Editing a nanobody against a Thorarchaeota GTP-binding protein

The target is a GTP-binding protein from Candidatus Thorarchaeota, possibly a single domain of it: MKHISLALIGDQKVGKTTIVNLLHKEFENQGTTYQLSTGDILYTIWELQTSSFEPARIEIFSKSFLEASQPYYRFVIIVSDSSRDDVDKIKISMKFLRQIFPNTRFAIIANKQDFENSFSSKQIEQMIKLPTLGLSAVDTTHRERLLNFIAYLIESDTGL

The starting binder is this nanobody, numbered sequentially along the chain: QVQLVESGGGLVQPGGSLRLSCAASGFTVEDVPMSWVRQAPGEGFEWVSSINFSGTTKDGDSAKGRFTTSRDDAKNTLYLQMSNLQPEDTGVYYCATVHVIGGLRPKRSWGQGTQVTVSS

In silico complex, binder last:
């Protein structure tokens, strides 16, 4: 059985829980994780509830996540509110994040795209060089967009 | 149900131009990454270009400098603008995507293809 593991990280105010809530109809809450089994594939979502990119908290989270997941089948999804300050924090943090999440693929959810002064998902992707999905997590019509992004990460854009 | 329909192929002389269209139904083109691939007679598939969720494009070696991939979200359509076509560009051109159907199960979808023939 293939086990796909997704860790959602980011600052408290960026909407991580709202992102999880877009997915919860498909996933069962298992206390500290959310799971979906589809025959030969198990999906597990881990939510880091808080962070201001605090190294100690992210390092503890990463140890548990890496221990429970498999190389090539794990992703860290960084949720951003698309503000300049938050995007700058992510950019500065990327070297550290790559060190504490070895053999792990990274992606960005650029939330709050409806705010006037937000960076676009294209701008964020160019600045950080990671696959980036833009959405508004409070807009439930964006659920399909989010599911498609997760599928894309799993299948790789070069495998089309 | 998801459908992809390519059109705009045809016969063109070397150095000519064509614009291919891929009309999508059953999903929104901005919600998925999409690709153009082609198959020359008697050969395997070759990746031509892709456009991702953010609208960023990547081009294969054969497409660089000559082909432009774009999408029109209002028409739910992907485009491939081809210029300076050469006989080596002859083949069937497909648009493709990966999308979910129920329960986060990835599915790959392809259109029927549209024939491009570059010949004097």
């Amino acid at each position: 059985m293939k086990h796909i593991s997704l860790a959602l990280i980011g600052d408290q105010k960026v909407g991580k829980t709202t992102i999880v809530n877009l997915l919860h109809k498909e996933f069962e809450n298992q206390g500290t994780t959310y799971q979906l089994s589809t025959g030969d594939i198990l999906y597990t979502i881990w939510e880091l509830q808080t962070s201001s990119f605090e190294p100690a908290r992210i390092e503890i989270f990463s140890k548990s996540f890496l221990e429970a997941s498999q190389p090539y089948y794990r992703f860290v999804i960084i949720v951003s509110d698309s503000s300049r300050d938050d995007v700058d924090k992510i950019k500065i943090s990327m070297k550290f994040l790559r060190q504490i999440f070895p053999n792990t693929r990274f992606a960005i959810i650029a939330n709050k795209q409806d705010f006037e002064n937000s960076f676009s998902s294209k701008q964020i992707e160019q600045m950080i060089k990671l696959p980036t999905l833009g959405l508004s997590a409070v807009d439930t019509t964006h659920r399909e967009r989010l599911l498609n992004f997760i599928a894309y990460l799993i299948e790789s854009d070069t495998g089309l | 149900q998801v459908q992809l329909v390519e059109s705009g192929g045809g016969l063109v002389q070397p150095g000519g131009s064509l614009r291919l269209s891929c009309a999508a139904s059953g999903f929104t083109v901005e919600d998925v990454p999409m690709s153009w691939v082609r198959q020359a007679p008697g050969e395997g598939f070759e990746w031509v270009s892709s456009i991702n969720f953010s609208g960023t494009t990547k081009d294969g070696d054969s497409a660089k400098g000559r082909f432009t991939t774009s999408r029109d979200d209002a028409k739910n359509t992907l485009y491939l603008q081809m210029s300076n076509l050469q006989p080596e560009d002859t083949g069937v051109y497909y648009c493709a995507t990966v999308h979910v159907i129920g329960g986060l199960r990835p599915k790959r979808s392809w259109g029927q293809g549209t024939q491009v023939t570059v010949s004097s």

All structures and outcomes here are computed rather than measured, so real binding may differ.

Round 1. With the starting nanobody as the template, what does D31->S in CDR1 do?

Prediction: Binding is expected to stay about the same. The binder's D31 forms a salt bridge with target R145. Serine gives up the charge but still rests against R145 and keeps the backbone hydrogen bond to target N148. The salt bridge therefore seems dispensable, and the template stays as it is.

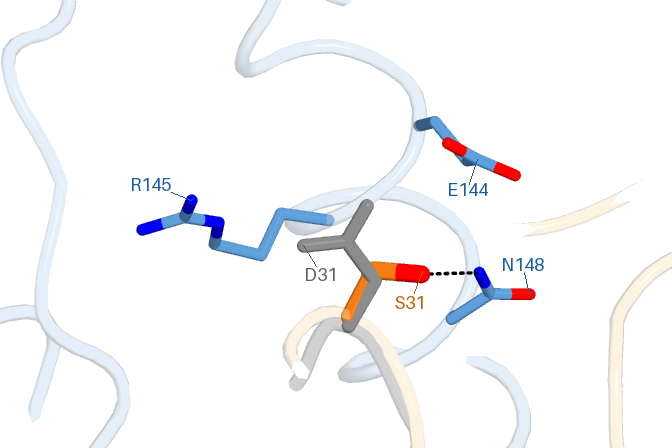
D31->S near target E144, R145 and N148, with the old side chain in gray, the new one in orange and target residues in blue. Each close-up shows one of several predicted models, with close polar atoms joined by dashes; the discussion ignores those that don't recur across predictions.

Round 2. How does the design respond to F53->L in CDR2?

Prediction: Predicted binding is weaker. The binder's F53 lies against target L133, N148, F149 and Y152, a largely hydrophobic patch where a strand meets a helix. Leucine is also hydrophobic, but it is smaller and lacks a flat ring. The edited binder cannot be placed reliably, so there are no new contacts to explain the result. F53 stays.

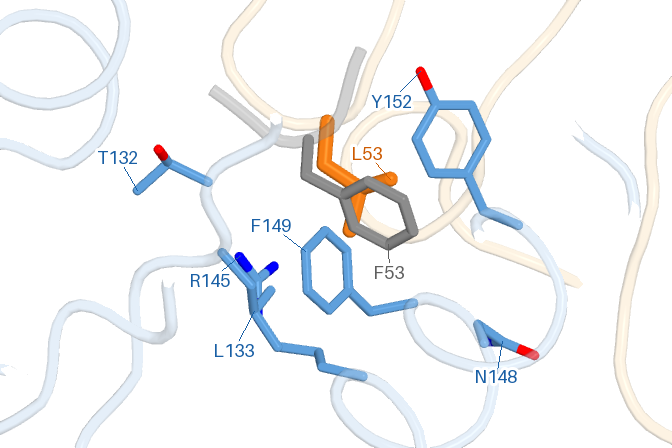
F53->L with target L133, N148, F149 and Y152.

Round 3. What happens when S54->D/V100->I changes CDR2 and CDR3 together?

Prediction: The modelled binding becomes much weaker. In the template, S54 sits against target S121 and K122, while V100 touches target L147 and N148 and makes a backbone hydrogen bond to the latter. The new complex is too uncertain to read. Aspartate would bring a negative charge near target E125, and isoleucine adds bulk, but neither edit can be blamed alone. Both are dropped.

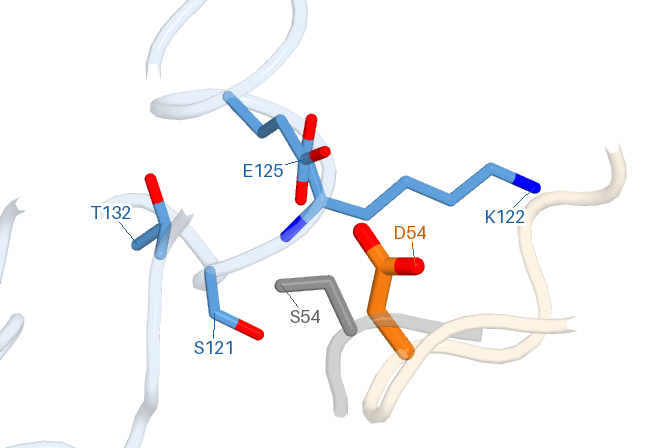
S54->D with target S121, K122, E125 and T132.

Round 4. What comes of E30->R/V100->M, in CDR1 and CDR3?

Prediction: The pair gives stronger predicted binding. The binder's E30 has a salt bridge with target R145, whereas R30 finds no lasting partner. M100 keeps the backbone hydrogen bond to target N148 and spreads its flexible, unbranched side chain over L147, I150 and A151 on the same helix.

Nearby, binder V98 picks up target A151, binder P106 picks up target I154, and the backbone of binder G103 bonds to target T38. Binder S54 and L104 lose touch with target S121 and I150, respectively. Better seating of CDR3 is a plausible cause of the gain, though the two edits are not tested separately. Both enter the template.

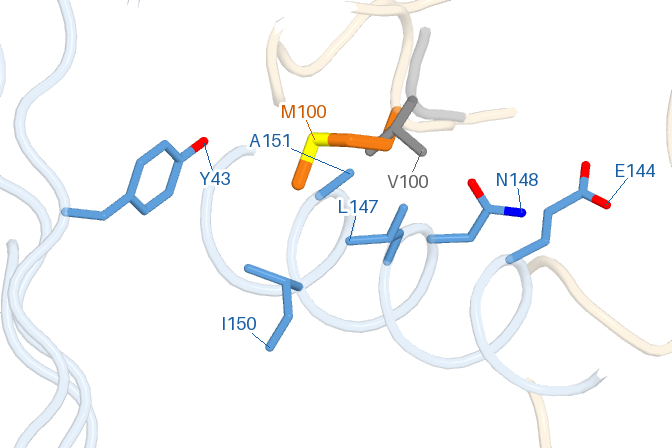
V100->M with target Y43, L147, N148, I150 and A151.

Round 5. On this template, what is the effect of F53->N?

Prediction: Binding is computed to be weaker. The binder's N53 makes a hydrogen bond to the backbone of target T132, but the ring's contacts with target L133, N148, F149 and Y152 are gone. A small polar group appears to be poor compensation for leaving this hydrophobic patch uncovered. The edit is set aside.

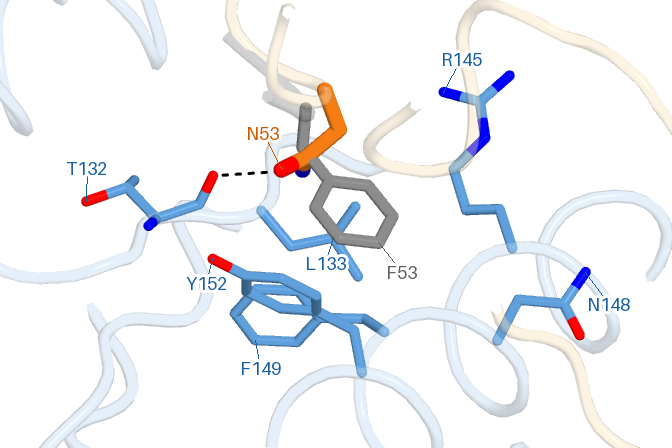
F53->N with target T132, L133, F149 and Y152.

Round 6. How does F53->L fare alongside R30 and M100?

Prediction: The design has weaker predicted binding. This time the contacts can be read: the binder's L53 touches target L133 and F149 but no longer reaches N148 or Y152. Hydrophobic character alone does not seem sufficient, probably because the broad ring spans more of the patch. The template keeps F53.

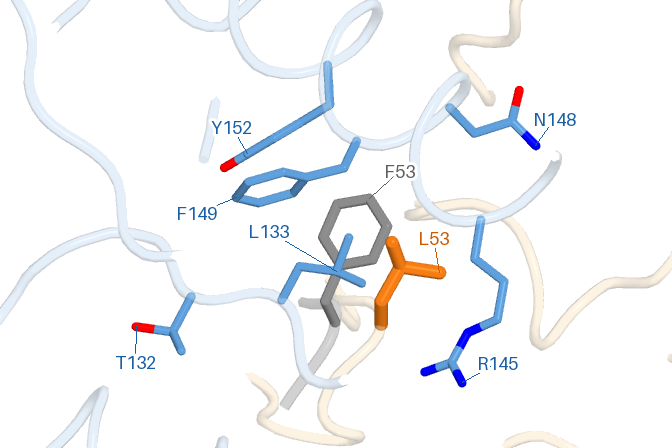
F53->L with target L133, N148, F149 and Y152.

Round 7. What does T56->Y do in CDR2?

Prediction: Expected binding is essentially unchanged. The binder's T56 hydrogen-bonds to target E125. Tyrosine trades that bond for packing against E125 and Q126 along the same helix, and binder S54 regains contact with target S121. The gains and the loss may simply cancel, and the edit is not carried forward.

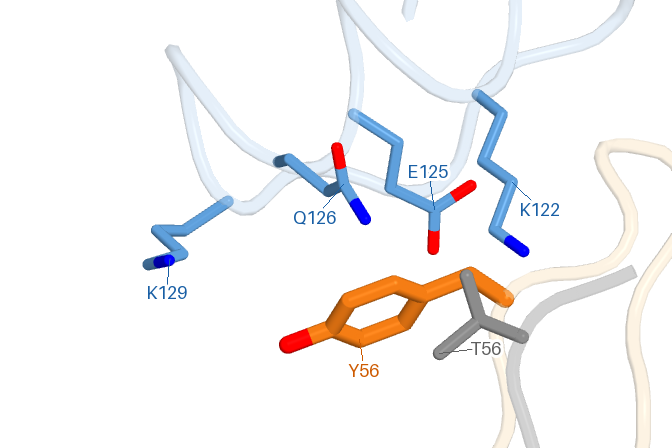
T56->Y with target K122, E125 and Q126.

Round 8. And what does T56->I do at the same position?

Prediction: Modelled binding is stronger. Isoleucine also gives up the hydrogen bond, but it settles against target K122 and E125. Charged residues like these have nonpolar stems that a hydrophobic side chain can cover. Binder S54 now both touches and hydrogen-bonds to target S121. Since tyrosine brings no gain, the benefit probably lies in this particular fit, with isoleucine keeping threonine's compact, branched shape. I56 joins the template.

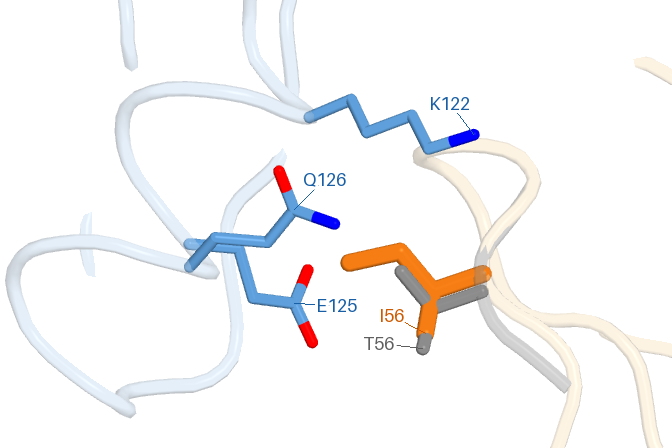
T56->I with target K122, E125 and Q126.

Round 9. What follows from L104->W in CDR3?

Prediction: The result is stronger predicted binding. In the template, L104 sits among target F27, L36, Y43 and L147, with a backbone hydrogen bond to Y43. Tryptophan keeps all of this and extends to target L6, L23 and I150. It also forms a hydrogen bond with target E26, for which its ring NH is a natural donor. The pocket seems to have room that leucine leaves unfilled, along with a polar partner that leucine cannot use. W104 is carried forward.

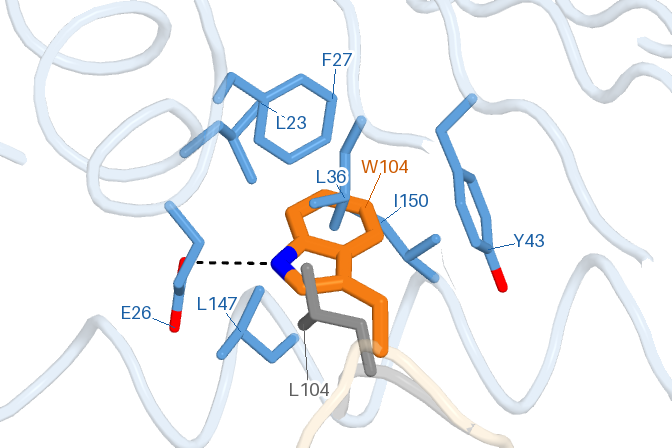
L104->W with target L23, E26, F27, L36, Y43, L147 and I150.

Round 10. How does D31->N affect the design?

Prediction: There is little change in computed binding. The binder's N31 loses the salt bridge but stays against target R145, keeps its backbone bond to target N148 and adds a hydrogen bond to target T141. The backbones of binder R30 and F53 also bond to R145. Against this, binder G103 loses its bond to target T38 and binder W104 slips away from target L6. As with serine, the charge at position 31 looks optional. The template retains D31.

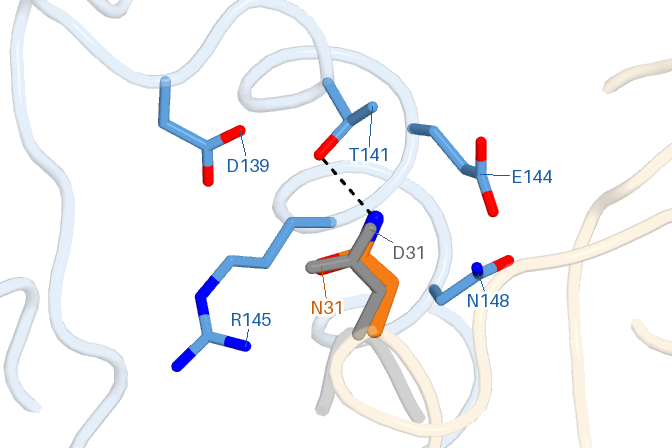
D31->N with target T141, R145 and N148.

Round 11. What about D31->N/R108->I, which adds an edit in CDR3?

Prediction: Together they make predicted binding weaker. The binder's N31 replaces the salt bridge to target R145 with a hydrogen bond. Binder R108 has a salt bridge to target E155, hydrogen-bonds to T158 and rests on L160. Isoleucine touches T158 and L160 but can make neither polar interaction. Because D31->N alone changes little on this template, R108->I is the likely cause, which suggests that this charge pair matters more than the one in CDR1. Neither edit is kept.

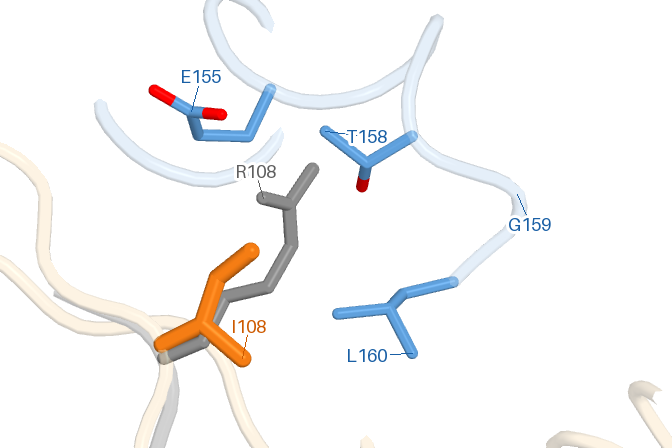
R108->I with target E155, T158 and L160.

Round 12. How does the binder take P33->G/F53->W, in CDR1 and CDR2?

Prediction: Weaker binding is expected. The binder's P33 rests on target Y152, a contact that glycine cannot supply. W53 still covers target L133, F149 and Y152 and bonds to the backbone of T132, but it misses N148.

Elsewhere, binder S54 loses its packing on target S121 and its bond to E125, binder G103 loses its bond to target T38, and binder D31 comes close to the like-charged target E144. A looser CDR1 or an oversized ring could each shift the loops, and this round cannot tell them apart. The template is unchanged.

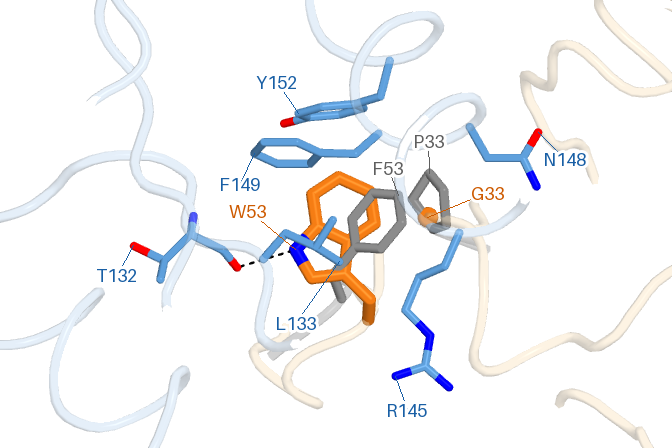
F53->W and P33->G with target T132, L133, N148, F149 and Y152.

Round 13. What does F53->L do with I56 and W104 in place?

Prediction: Once more, modelled binding is weaker. The binder's L53 contacts target T132, L133 and F149, leaving N148 and Y152. Binder D31 also loses its backbone bond to target N148, and binder S54 lets go of target S121. Leucine falls short on each template tried, suggesting that phenylalanine both covers its patch and helps position its neighbours. F53 remains.

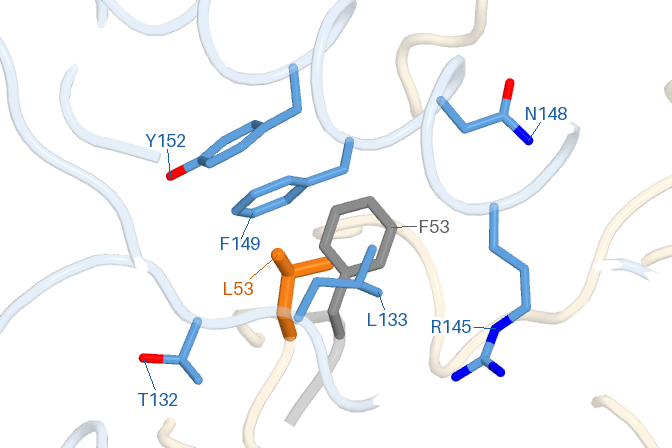
F53->L with target T132, L133, N148, F149 and Y152.

Round 14. What is the outcome of V32->N in CDR1?

Prediction: Expected binding holds about level. The binder's V32 leans on target N148, and asparagine forms a hydrogen bond with it instead. Meanwhile, binder D31 loses its backbone bond to that same residue, so one polar contact seems merely to replace another. The edit is not adopted.

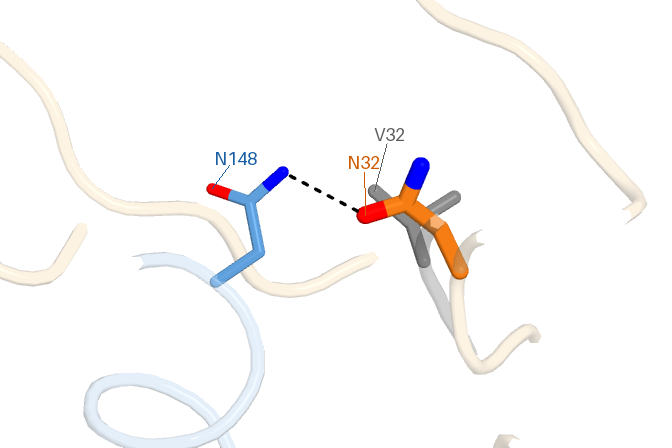
V32->N with target N148.

Round 15. What do S54->N/G102->P do in CDR2 and CDR3?

Prediction: Computed binding is much as before. The binder's N54 reproduces the serine's contacts, with hydrogen bonds to target S121, E125 and the backbone of T132, and packing on S121 and K122. Binder position 102 has no persistent contact as either glycine or proline. Binder D31 and F53 each lose an interaction with target N148, at no clear cost. The pair appears tolerated but is left out.

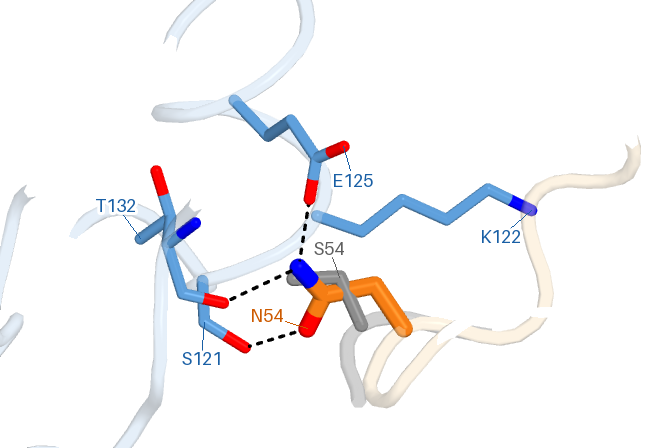
S54->N with target S121, K122, E125 and T132.

Round 16. How does M100->L/P106->H play out within CDR3?

Prediction: Predicted binding is far weaker. The binder's L100 touches target L147 and N148, but loses methionine's reach to I150 and A151 and the backbone bond to N148. H106 meets the same target residues as proline, namely A151, I154 and E155, though it lacks proline's restraint on the backbone.

Binder W104 shifts, leaving target E26 for a bond to the backbone of L23 and a contact with I45. Binder D31 and G103 lose their backbone bonds to target N148 and T38. The loop seems to sit differently, and either edit could be responsible. Both are discarded.

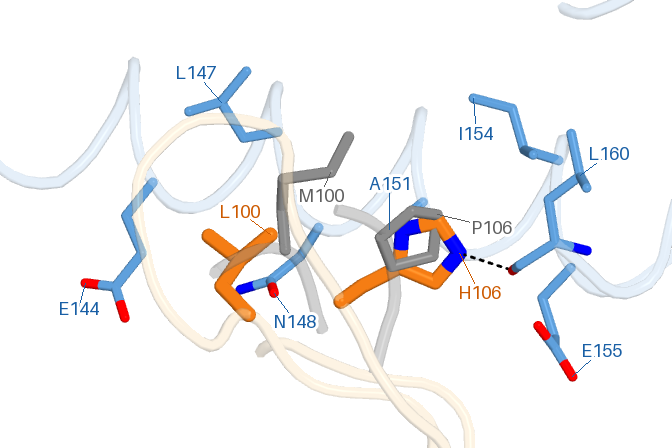
P106->H and M100->L with target L147, N148, A151, I154 and E155.

The best design overall carries E30->R/T56->I/V100->M/L104->W. Its modelled interface is confident, and its predicted binding is far stronger than that of the starting nanobody.

Its sequence is: QVQLVESGGGLVQPGGSLRLSCAASGFTVRDVPMSWVRQAPGEGFEWVSSINFSGITKDGDSAKGRFTTSRDDAKNTLYLQMSNLQPEDTGVYYCATVHMIGGWRPKRSWGQGTQVTVSS

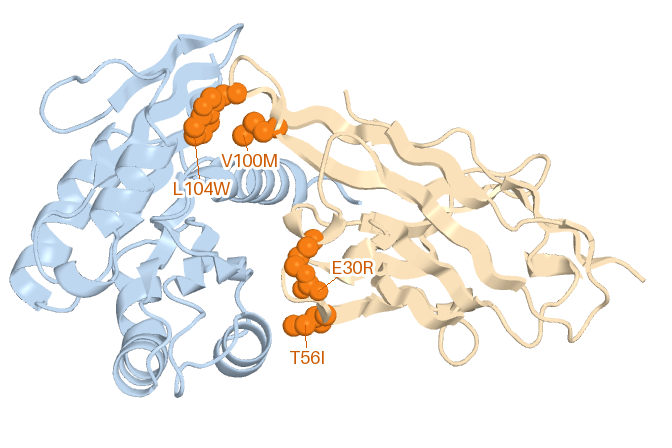
The whole final complex, with the target in pale blue, the binder in pale orange and the side chains that differ from the start as orange spheres.

For this target, the predictions favor a binder anchored by well-fitted hydrophobic side chains. In CDR3, they favor tryptophan at 104, filling the pocket around target L23, F27, L36 and Y43 and bonding to E26. Methionine at 100 and proline at 106 lie along the target helix from L147 to E155, although neither is tested alone. Arginine at 108 supplies a partner for target E155.

In CDR2, they favor phenylalanine at 53 over target L133, F149 and Y152, a small, neutral hydrogen-bonding residue at 54, and isoleucine at 56 against target K122 and E125. CDR1 positions 31 and 32 accept the polar replacements tried, and a salt bridge from position 31 to target R145 appears optional.

The predictions argue against a smaller or polar residue at binder position 53 and against trading R108 for a hydrophobic residue. They also disfavor S54->D/V100->I, P33->G/F53->W and M100->L/P106->H as pairs, without showing which edit in each does the harm.